# Editing a nanobody against a Pseudomonadota transporter

The target was a transporter from Pseudomonadota, or possibly one domain of it.

Target sequence: MTAQEPRPSPDPDNPAAQDAKAPPAARPAQPHNPLHGVTLEAMVVALADYFGWQELGERIPVRCFQSDPSVSSSLKFLRKTPWAREKVESLYLFMLRDQRRNAQDSH

Starting nanobody, numbered sequentially along the chain: EVQLVESGGGLVQPGRSLTLSCAASGSTVSEYEMGWYRQAPGKQRELVAAIYRGFTYYADSVKGRFTISRDNAKNSIYLQMNSLRPEDTALYYCARSDIYTDEPDYWGQGTQVTVSS

Computed backbone of the complex, before any changes:
């Protein structure tokens, strides 16, 4: 457990701060926000596919990625663990940029 | 105003090391993806290394030889370049990107690295 987890910034889409009064349509999802409409499951599937479980567990050292990893066991842990979800979301955003760069440059 | 100032470039022999520095002002580096790019004459600018919230990326051509790091207290990023090769010769740029966009929004002026006998 780490009380000093890198939970760096308030996400503008933080549900605790905003979702009671600002549904996505009334506060439209930022048109350029790649997390809009993406489920936690979809993020985990994409990360596991892109990096593989071994590398994913090296980048985010949590047990659900390192010991008998699966999408279902990972979701069970992540739904209960906000700091780990934030790491998953951050790596997912980073992966998307990497994918776009590779698509442009891999000729 | 955001400014990125690179330093540490120079002329070195193959096999040697250099450390590039990029000091930022007008913006914190901790909230953005920060990257080192390079451009050799006649070639397109390419991403060499990037860092975002502790996650790092390296181009295959430099993996194992280059290390990017960030010092939030100094609002700076660094590129440690080991085992330099003539093909690493380029103008090296520090750049800042919002993680949500495809292109960097601020660039430094660049620092020249030349690897030659």
């Amino acid at each position: 457990m780490t009380a000093q987890e890198p939970r760096p910034s308030p996400d503008p889409d933080n549900p605790a701060a905003q979702d009671a009064k600002a549904p996505p349509a009334a506060r439209p999802a930022q048109p350029h926000n790649p997390l809009h409409g993406v489920t936690l499951e979809a993020m985990v599937v994409a990360l596991a596919d892109y990096f593989g479980w071994q590398e994913l567990g090296e980048r985010i050292p949590v047990r659900c990625f390192q010991s008998d990893p699966s999408v279902s066991s990972s979701l069970k842990f992540l739904r209960k663990t906000p700091w780990a979800r934030e790491k998953v979301e951050s790596l997912y955003l980073f992966m998307l940029r990497d994918q776009r760069r590779n698509a442009q440059d891999s000729h | 105003e955001v400014q990125l100032v690179e330093s540490g470039g120079g002329l070195v022999q193959p096999g040697r090391s250099l450390t590039l520095s990029c000091a930022a002002s007008g913006s914190t580096v901790s909230e953005y993806e920060m990257g080192w790019y390079r451009q050799a004459p006649g070639k397109q600018r390419e991403l060499v290394a990037a860092i975002y919230r502790g996650f790092t990326y390296y181009a295959d051509s430099v993996k194992g030889r280059f290390t990017i790091s960030r010092d939030n207290a100094k609002n700076s990023i660094y590129l440690q370049m080991n085992s330099l090769r003539p093909e690493d010769t380029a103008l090296y740029y520090c750049a800042r990107s919002d993680i949500y966009t495809d292109e960097p929004d601020y660039w430094g002026q660049g620092t020249q690295v030349t690897v030659s006998s």

Every structure and binding outcome described here was predicted by computation rather than measured.

Candidate 1. The binder edits A50Y and F55M in CDR2, made together with D102W in CDR3, were strongly disfavored by the calculation. Ala50 had rested against the target's Phe94, Phe55 against its Arg59, Ile60, Ser90, Leu91 and Phe94, and Asp102 had formed a salt bridge with its Arg100. The variant could not be placed reliably, and the loss could not be assigned to any one edit.

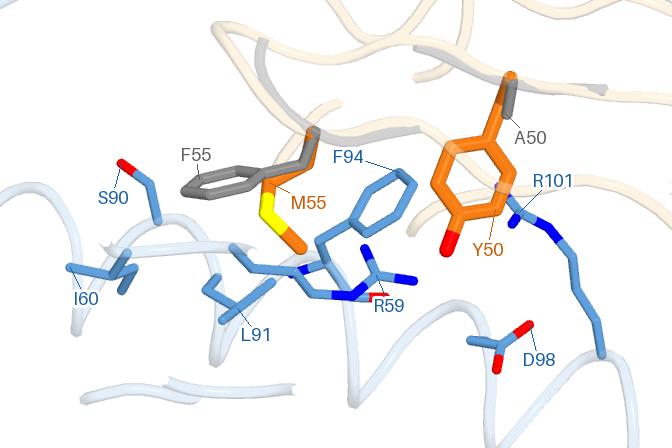
F55M and A50Y are overlaid on the earlier pose, with old side chains in gray, new ones in orange, and target residues including Arg59, Leu91 and Phe94 in blue. In every panel, a dashed line is a polar contact in that particular model; some don't hold up in repeat predictions, and the text doesn't count them.

Candidate 2. F55L ranked lower than the starting sequence. The binder's Phe55 had covered a largely hydrophobic patch that included the target's Ile60, Leu91 and Phe94. Leucine is also hydrophobic but lacks the broad, flat ring, so it may have covered this surface less well, although the modelled complex was too uncertain to confirm that.

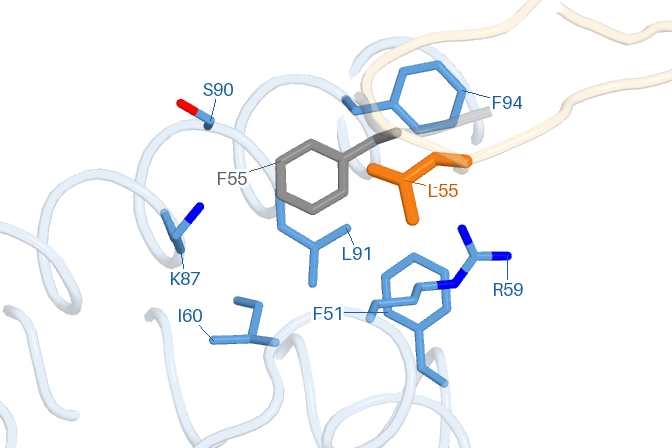
F55L is shown among target residues including Ile60, Leu91 and Phe94.

Candidate 3. E31Y, in CDR1, was predicted to be deleterious. The binder's Glu31 had made no consistent contact with the target, and the tyrosine variant gave no dependable pose. The contacts did not explain this result.

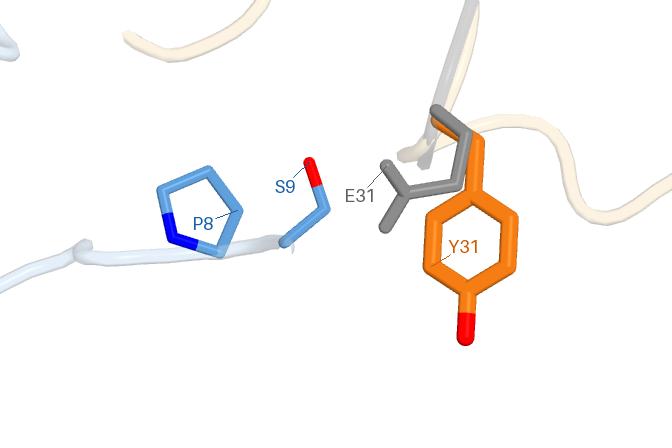
E31Y is overlaid on the earlier pose near the target's Pro8 and Ser9.

Candidate 4. R53F, in CDR2, was predicted to be beneficial, and this variant became the parent sequence. Arg53 had hydrogen-bonded to the target's Ser90, whereas the new ring lay against its Ile60, Pro61 and Lys87. As the binder shifted, its Tyr52 reached the target's Leu91 and its Phe55 reached the target's Phe51 and Glu55, while losses included a backbone hydrogen bond between binder Thr56 and target Arg59. A neutral ring probably suited this nonpolar patch, edged by positive charges, better than arginine did.

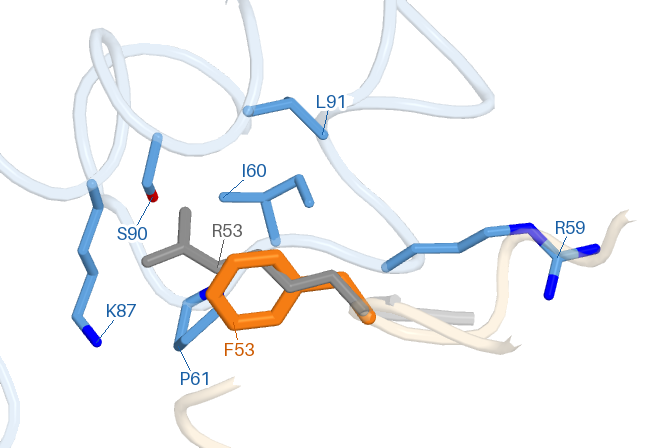
R53F is shown with the target's Ile60, Pro61, Lys87 and Ser90, with the old binder overlaid on the new pose.

Candidate 5. D102R ranked far lower than the parent sequence. The binder's Asp102 had leaned on the target's Arg97 and formed a salt bridge with its Arg100. No reliable complex emerged for the variant, but a long, positive side chain would plausibly be crowded and repelled beside those arginines.

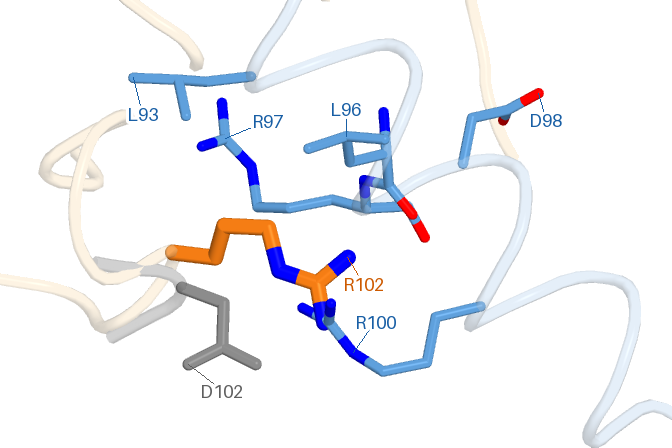
D102R is overlaid on the earlier pose beside the target's Arg97 and Arg100.

Candidate 6. The calculation favored I99P, in CDR3, and the edit was carried forward. Ile99 had only grazed the target's Ser90, Leu93 and Arg97. Pro99 made a backbone hydrogen bond to that arginine, and the binder's Phe55 gained contact with the target's Leu56. Because proline restricts the backbone, it may have held the loop in a useful shape while giving up little packing.

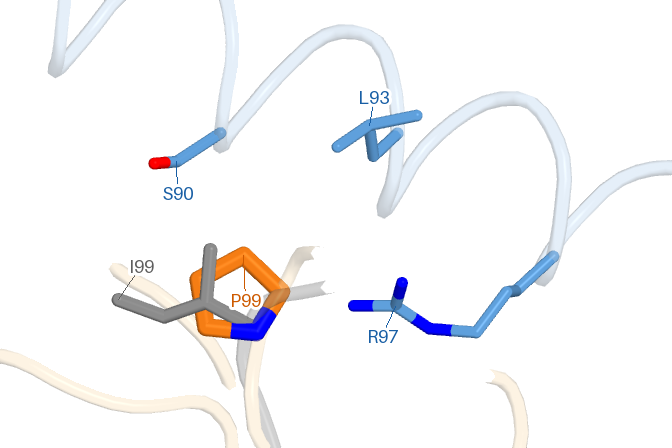
I99P is shown with the target's Ser90, Leu93 and Arg97.

Candidate 7. Y57W, in CDR2, was predicted to be neutral and was not kept. Tyr57 had lain against the target's Arg101 and Asn102 and hydrogen-bonded to its Asp105. Tryptophan touched the target's Asp98, Arg101 and Asp105 and bonded to its Asn102 instead, apparently an even trade.

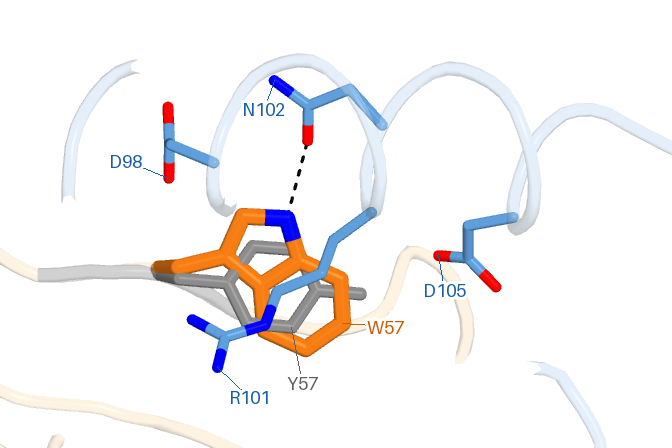
Y57W appears in the new pose with the target's Asp98, Arg101, Asn102 and Asp105.

Candidate 8. D102G ranked higher and entered the parent sequence. The salt bridge to the target's Arg100 disappeared, and glycine only brushed its Arg97 and Arg101. The gains came elsewhere: binder Gly54 made a backbone hydrogen bond to target Arg59, binder Lys63 bonded to target Asn102, and binder Tyr100 met target Ser90. Glycine's small size or backbone freedom may have let the binder settle in a way that outweighed the lost charge pair.

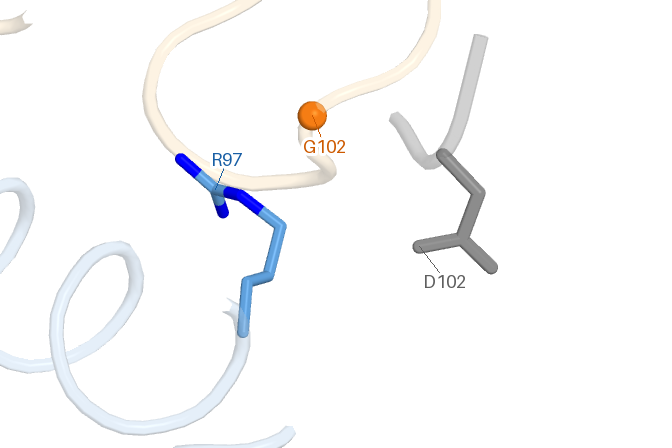
D102G appears in the new pose beside the target's Arg97.

Candidate 9. F53L was disfavored by the calculation. Where Phe53 had spanned the target's Ile60, Pro61 and Lys87, leucine reached only Ile60. The binder's Tyr52 and Tyr100 also lost interactions with the target's Ser90. This suggested that the breadth of the ring mattered as well as its hydrophobicity.

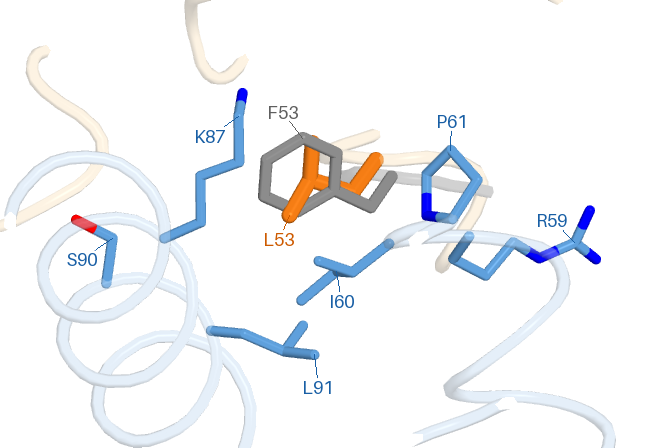
F53L is shown with target residues including Ile60, Pro61 and Lys87.

Candidate 10. Y106D, at the end of CDR3, was predicted to be strongly deleterious. Neither side chain touched the target consistently, yet the binder moved. Its Tyr52 and Phe53 gained contacts with the target's Arg59, while its Glu33 and Leu47 stopped packing against the target's Phe94 and Arg101, respectively. Tyr106 may have supported the loop's shape, though direct contacts offered no explanation.

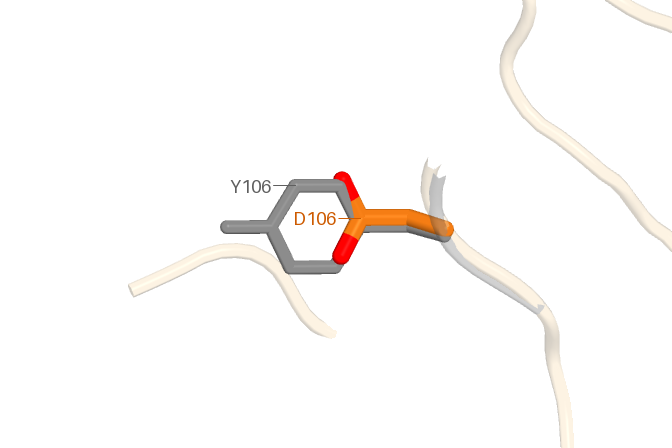
Y106D appears in the new pose, with no target residue close enough to draw.

Candidate 11. G102H ranked far lower than the parent sequence. The binder's Gly102 had sat just within reach of the target's Arg97 and Arg101, and the histidine variant could not be positioned with confidence. Taken with the arginine result, this suggested that position 102 tolerated larger side chains poorly, so charge was probably not the whole explanation.

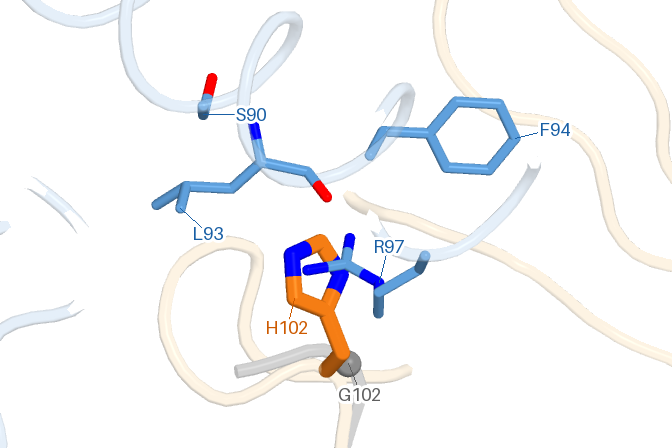
G102H is overlaid on the earlier pose near the target's Leu93, Phe94 and Arg97.

Candidate 12. The combination of F53D, Y100W and D105V was strongly disfavored. The binder's Phe53 had covered the patch around the target's Ile60, while its Asp105 had no regular partner. Its Tyr100 had lain along the target's Glu89, Ser90 and Leu93, with a hydrogen bond to that glutamate and a backbone bond to the target's Arg97. With no trustworthy pose for the variant, the effects of the three edits could not be separated.

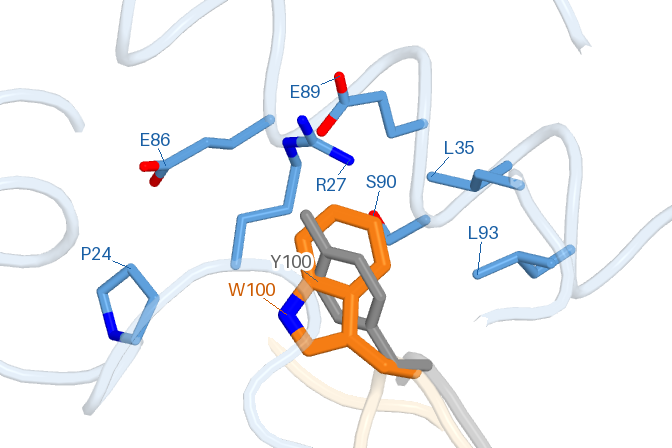
Y100W is overlaid on the earlier pose near the target's Glu89, Ser90 and Leu93.

Candidate 13. P99Y was predicted to be deleterious. Tyrosine touched the target's Ser90 but lacked proline's backbone hydrogen bond to its Arg97. Elsewhere, binder Phe55 exchanged target Leu56 for Phe94, and binder Lys63 lost its bond to target Asn102. Proline had now outranked both isoleucine and tyrosine, suggesting that backbone shape counted for more than bulk here.

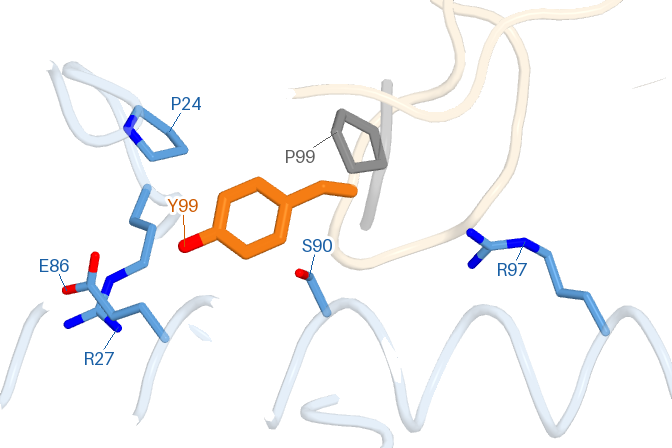
P99Y is shown with target residues including Ser90 and Arg97.

Candidate 14. R96L, at the base of CDR3, ranked far lower. Neither arginine nor leucine engaged the target steadily, but the pose changed. New contacts formed, including one between binder Tyr100 and target Phe94, while the binder's Glu33, Leu47 and Tyr52 lost interactions with the target's Phe94, Arg101 and Ser90, respectively. As with Y106D, an indirect effect on the loop was plausible but unproven.

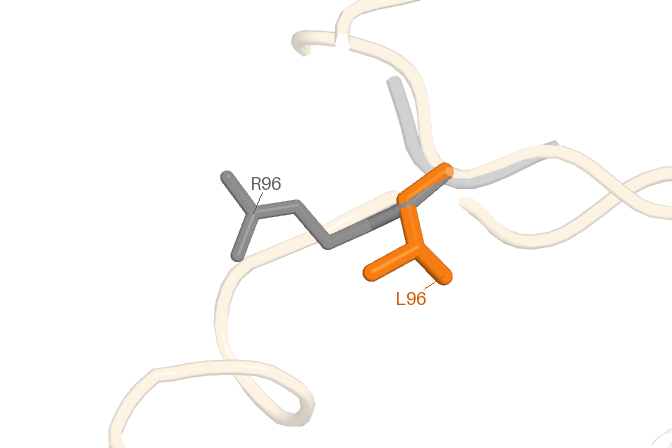
R96L appears in the new pose, with no target residue near enough to be shown.

Candidate 15. The calculation disfavored F55K. Phe55 had nestled among the target's Phe51, Glu55, Leu56, Arg59, Ile60 and Leu91, whereas lysine lay against its Tyr50, Phe51 and Phe94 in a shifted pose. Neighboring CDR2 residues found new contacts, but binder Glu33 lost its salt bridge to target Arg97. A flexible, charged chain was probably a poor substitute for a ring in this mostly nonpolar site.

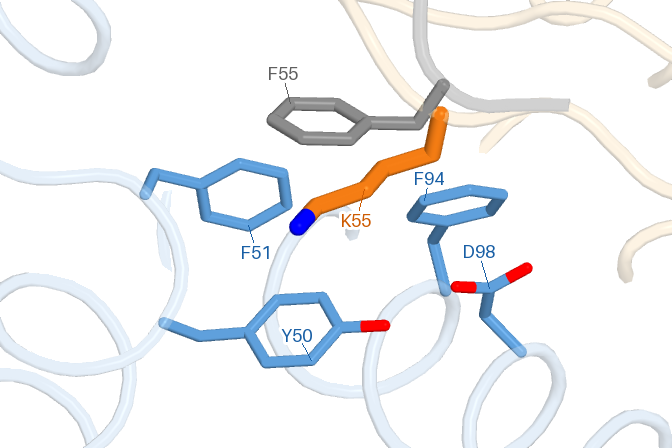
F55K appears in the new pose with the target's Tyr50, Phe51, Phe94 and Asp98.

Candidate 16. F53D, this time alone, was predicted to be strongly deleterious. Aspartate formed a salt bridge and a backbone hydrogen bond with the target's Lys87, and also bonded to its Ser90. However, the ring's contacts with target Ile60 and Pro61 vanished, and as the pose moved, binder Tyr52 left target Leu91. The new polar interactions apparently could not repay the lost packing and the cost of stripping water from a charge.

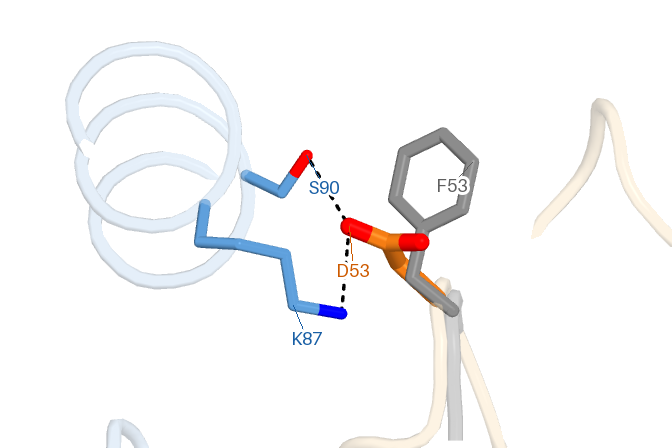
F53D appears in the new pose beside the target's Lys87 and Ser90.

Candidate 17. Together, Y52W, Y58R and Y106H ranked far lower than the parent sequence. The binder's Tyr52 had hydrogen-bonded to the target's Ser90 and pressed against its Leu91 and Phe94. Binder Tyr58 had only skimmed target Asn102 and Asp105, and binder Tyr106 had no lasting contact. The variant's placement was uncertain, and any of the edits could have contributed.

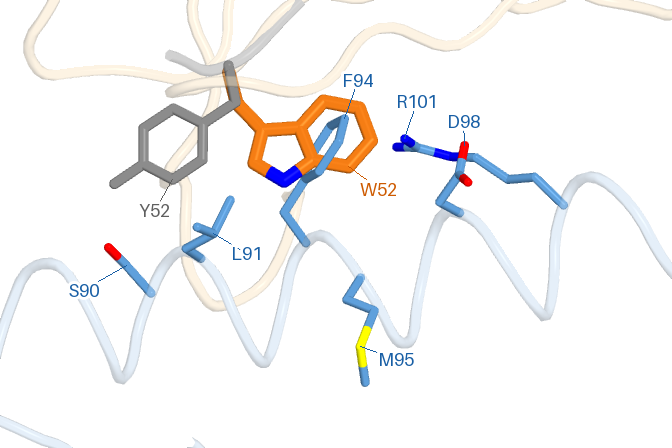
Y52W is overlaid on the earlier pose near the target's Ser90, Leu91 and Phe94.

Candidate 18. G54P, F55W and Y57F, all in CDR2, were jointly favored and gave the new parent sequence. Pro54 lay against the target's Glu55, Glu58 and Arg59, replacing glycine's backbone bond to that arginine. Trp55 contacted the target's Phe51, Arg59, Leu91 and Phe94 and hydrogen-bonded to its Glu55. Phe57 stayed on the target's Arg101 but lacked tyrosine's bond to its Asp105. In the shifted pose, binder Ser30 and Phe53 made backbone bonds to target Arg59, while binder Glu33 lost its salt bridge to target Arg97. This comparison alone could not apportion the credit.

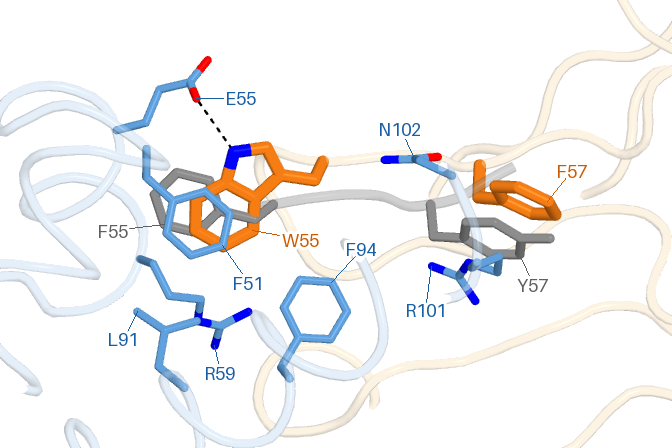
F55W and Y57F are shown with target residues including Phe51, Glu55, Phe94 and Arg101.

Candidate 19. W55F, which reversed one of those edits, was strongly disfavored. Phenylalanine still touched the target's Phe51, Glu55, Leu91 and Phe94, but the hydrogen bond to that glutamate and the contact with target Arg59 were gone, and the binder moved. Regaining the salt bridge from binder Glu33 to target Arg97 did not compensate. Tryptophan therefore mattered, at least alongside the binder's Pro54 and Phe57, probably because its indole offers both a larger surface and a hydrogen-bond donor.

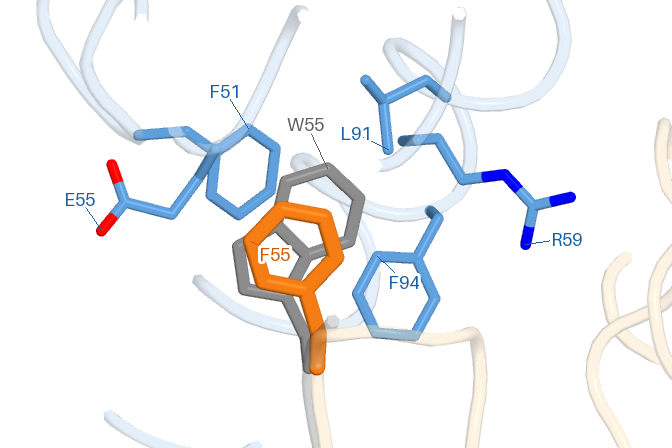
W55F appears in the new pose with the target's Phe51, Glu55, Arg59, Leu91 and Phe94.

Candidate 18 was the best design overall. It carried R53F, G54P, F55W, Y57F, I99P and D102G, ranked far higher than the start, and had a confidently predicted interface.

Final sequence: EVQLVESGGGLVQPGRSLTLSCAASGSTVSEYEMGWYRQAPGKQRELVAAIYFPWTFYADSVKGRFTISRDNAKNSIYLQMNSLRPEDTALYYCARSDPYTGEPDYWGQGTQVTVSS

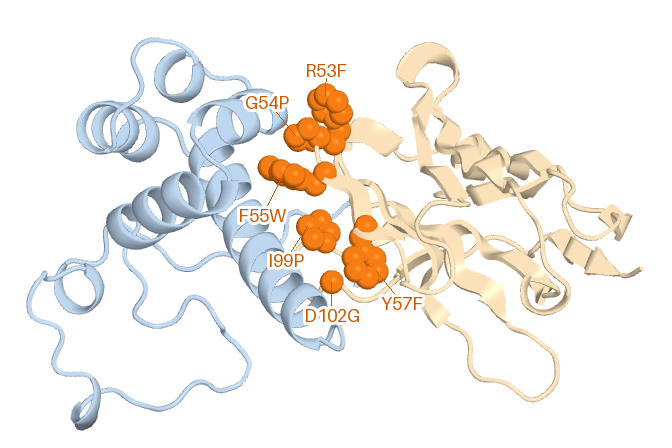
The whole final complex is shown with the target in pale blue, the binder in pale orange, and side chains that differ from the start as orange spheres.

Against this target, the predictions favored an aromatic CDR2 laid across the helical surface formed by the target's Phe51, Glu55, Arg59, Leu91 and Phe94. Binder position 55 did best with a large ring that could also donate a hydrogen bond, with Tyr52 and Pro54 packing nearby. Phenylalanine was preferred at position 53, although those comparisons came from earlier poses and its final contact was through the backbone. Position 57 accepted different rings against the target's Arg101. The separate value of G54P and Y57F was never established.

Near the target's Leu93 and Arg97, the predictions appeared to reward CDR3 shape over added bulk. They favored proline at binder position 99 and glycine at 102, with binder Tyr100 resting on that leucine and the backbones of Pro99 and Tyr100 bonding to that arginine. From CDR1, Glu33 supplied a negative charge opposite the target's Arg101, though no alternative was tried there.

The calculations argued against leucine or charged side chains at binder positions 53 and 55, tyrosine at 99, and larger residues at 102. They also advised caution with the binder's Arg96 and Tyr106, where edits were costly even without a steady target contact at the time. A salt bridge alone was a poor guide: the predictions favored an edit that removed one at position 102 and strongly disfavored an edit that created one at position 53.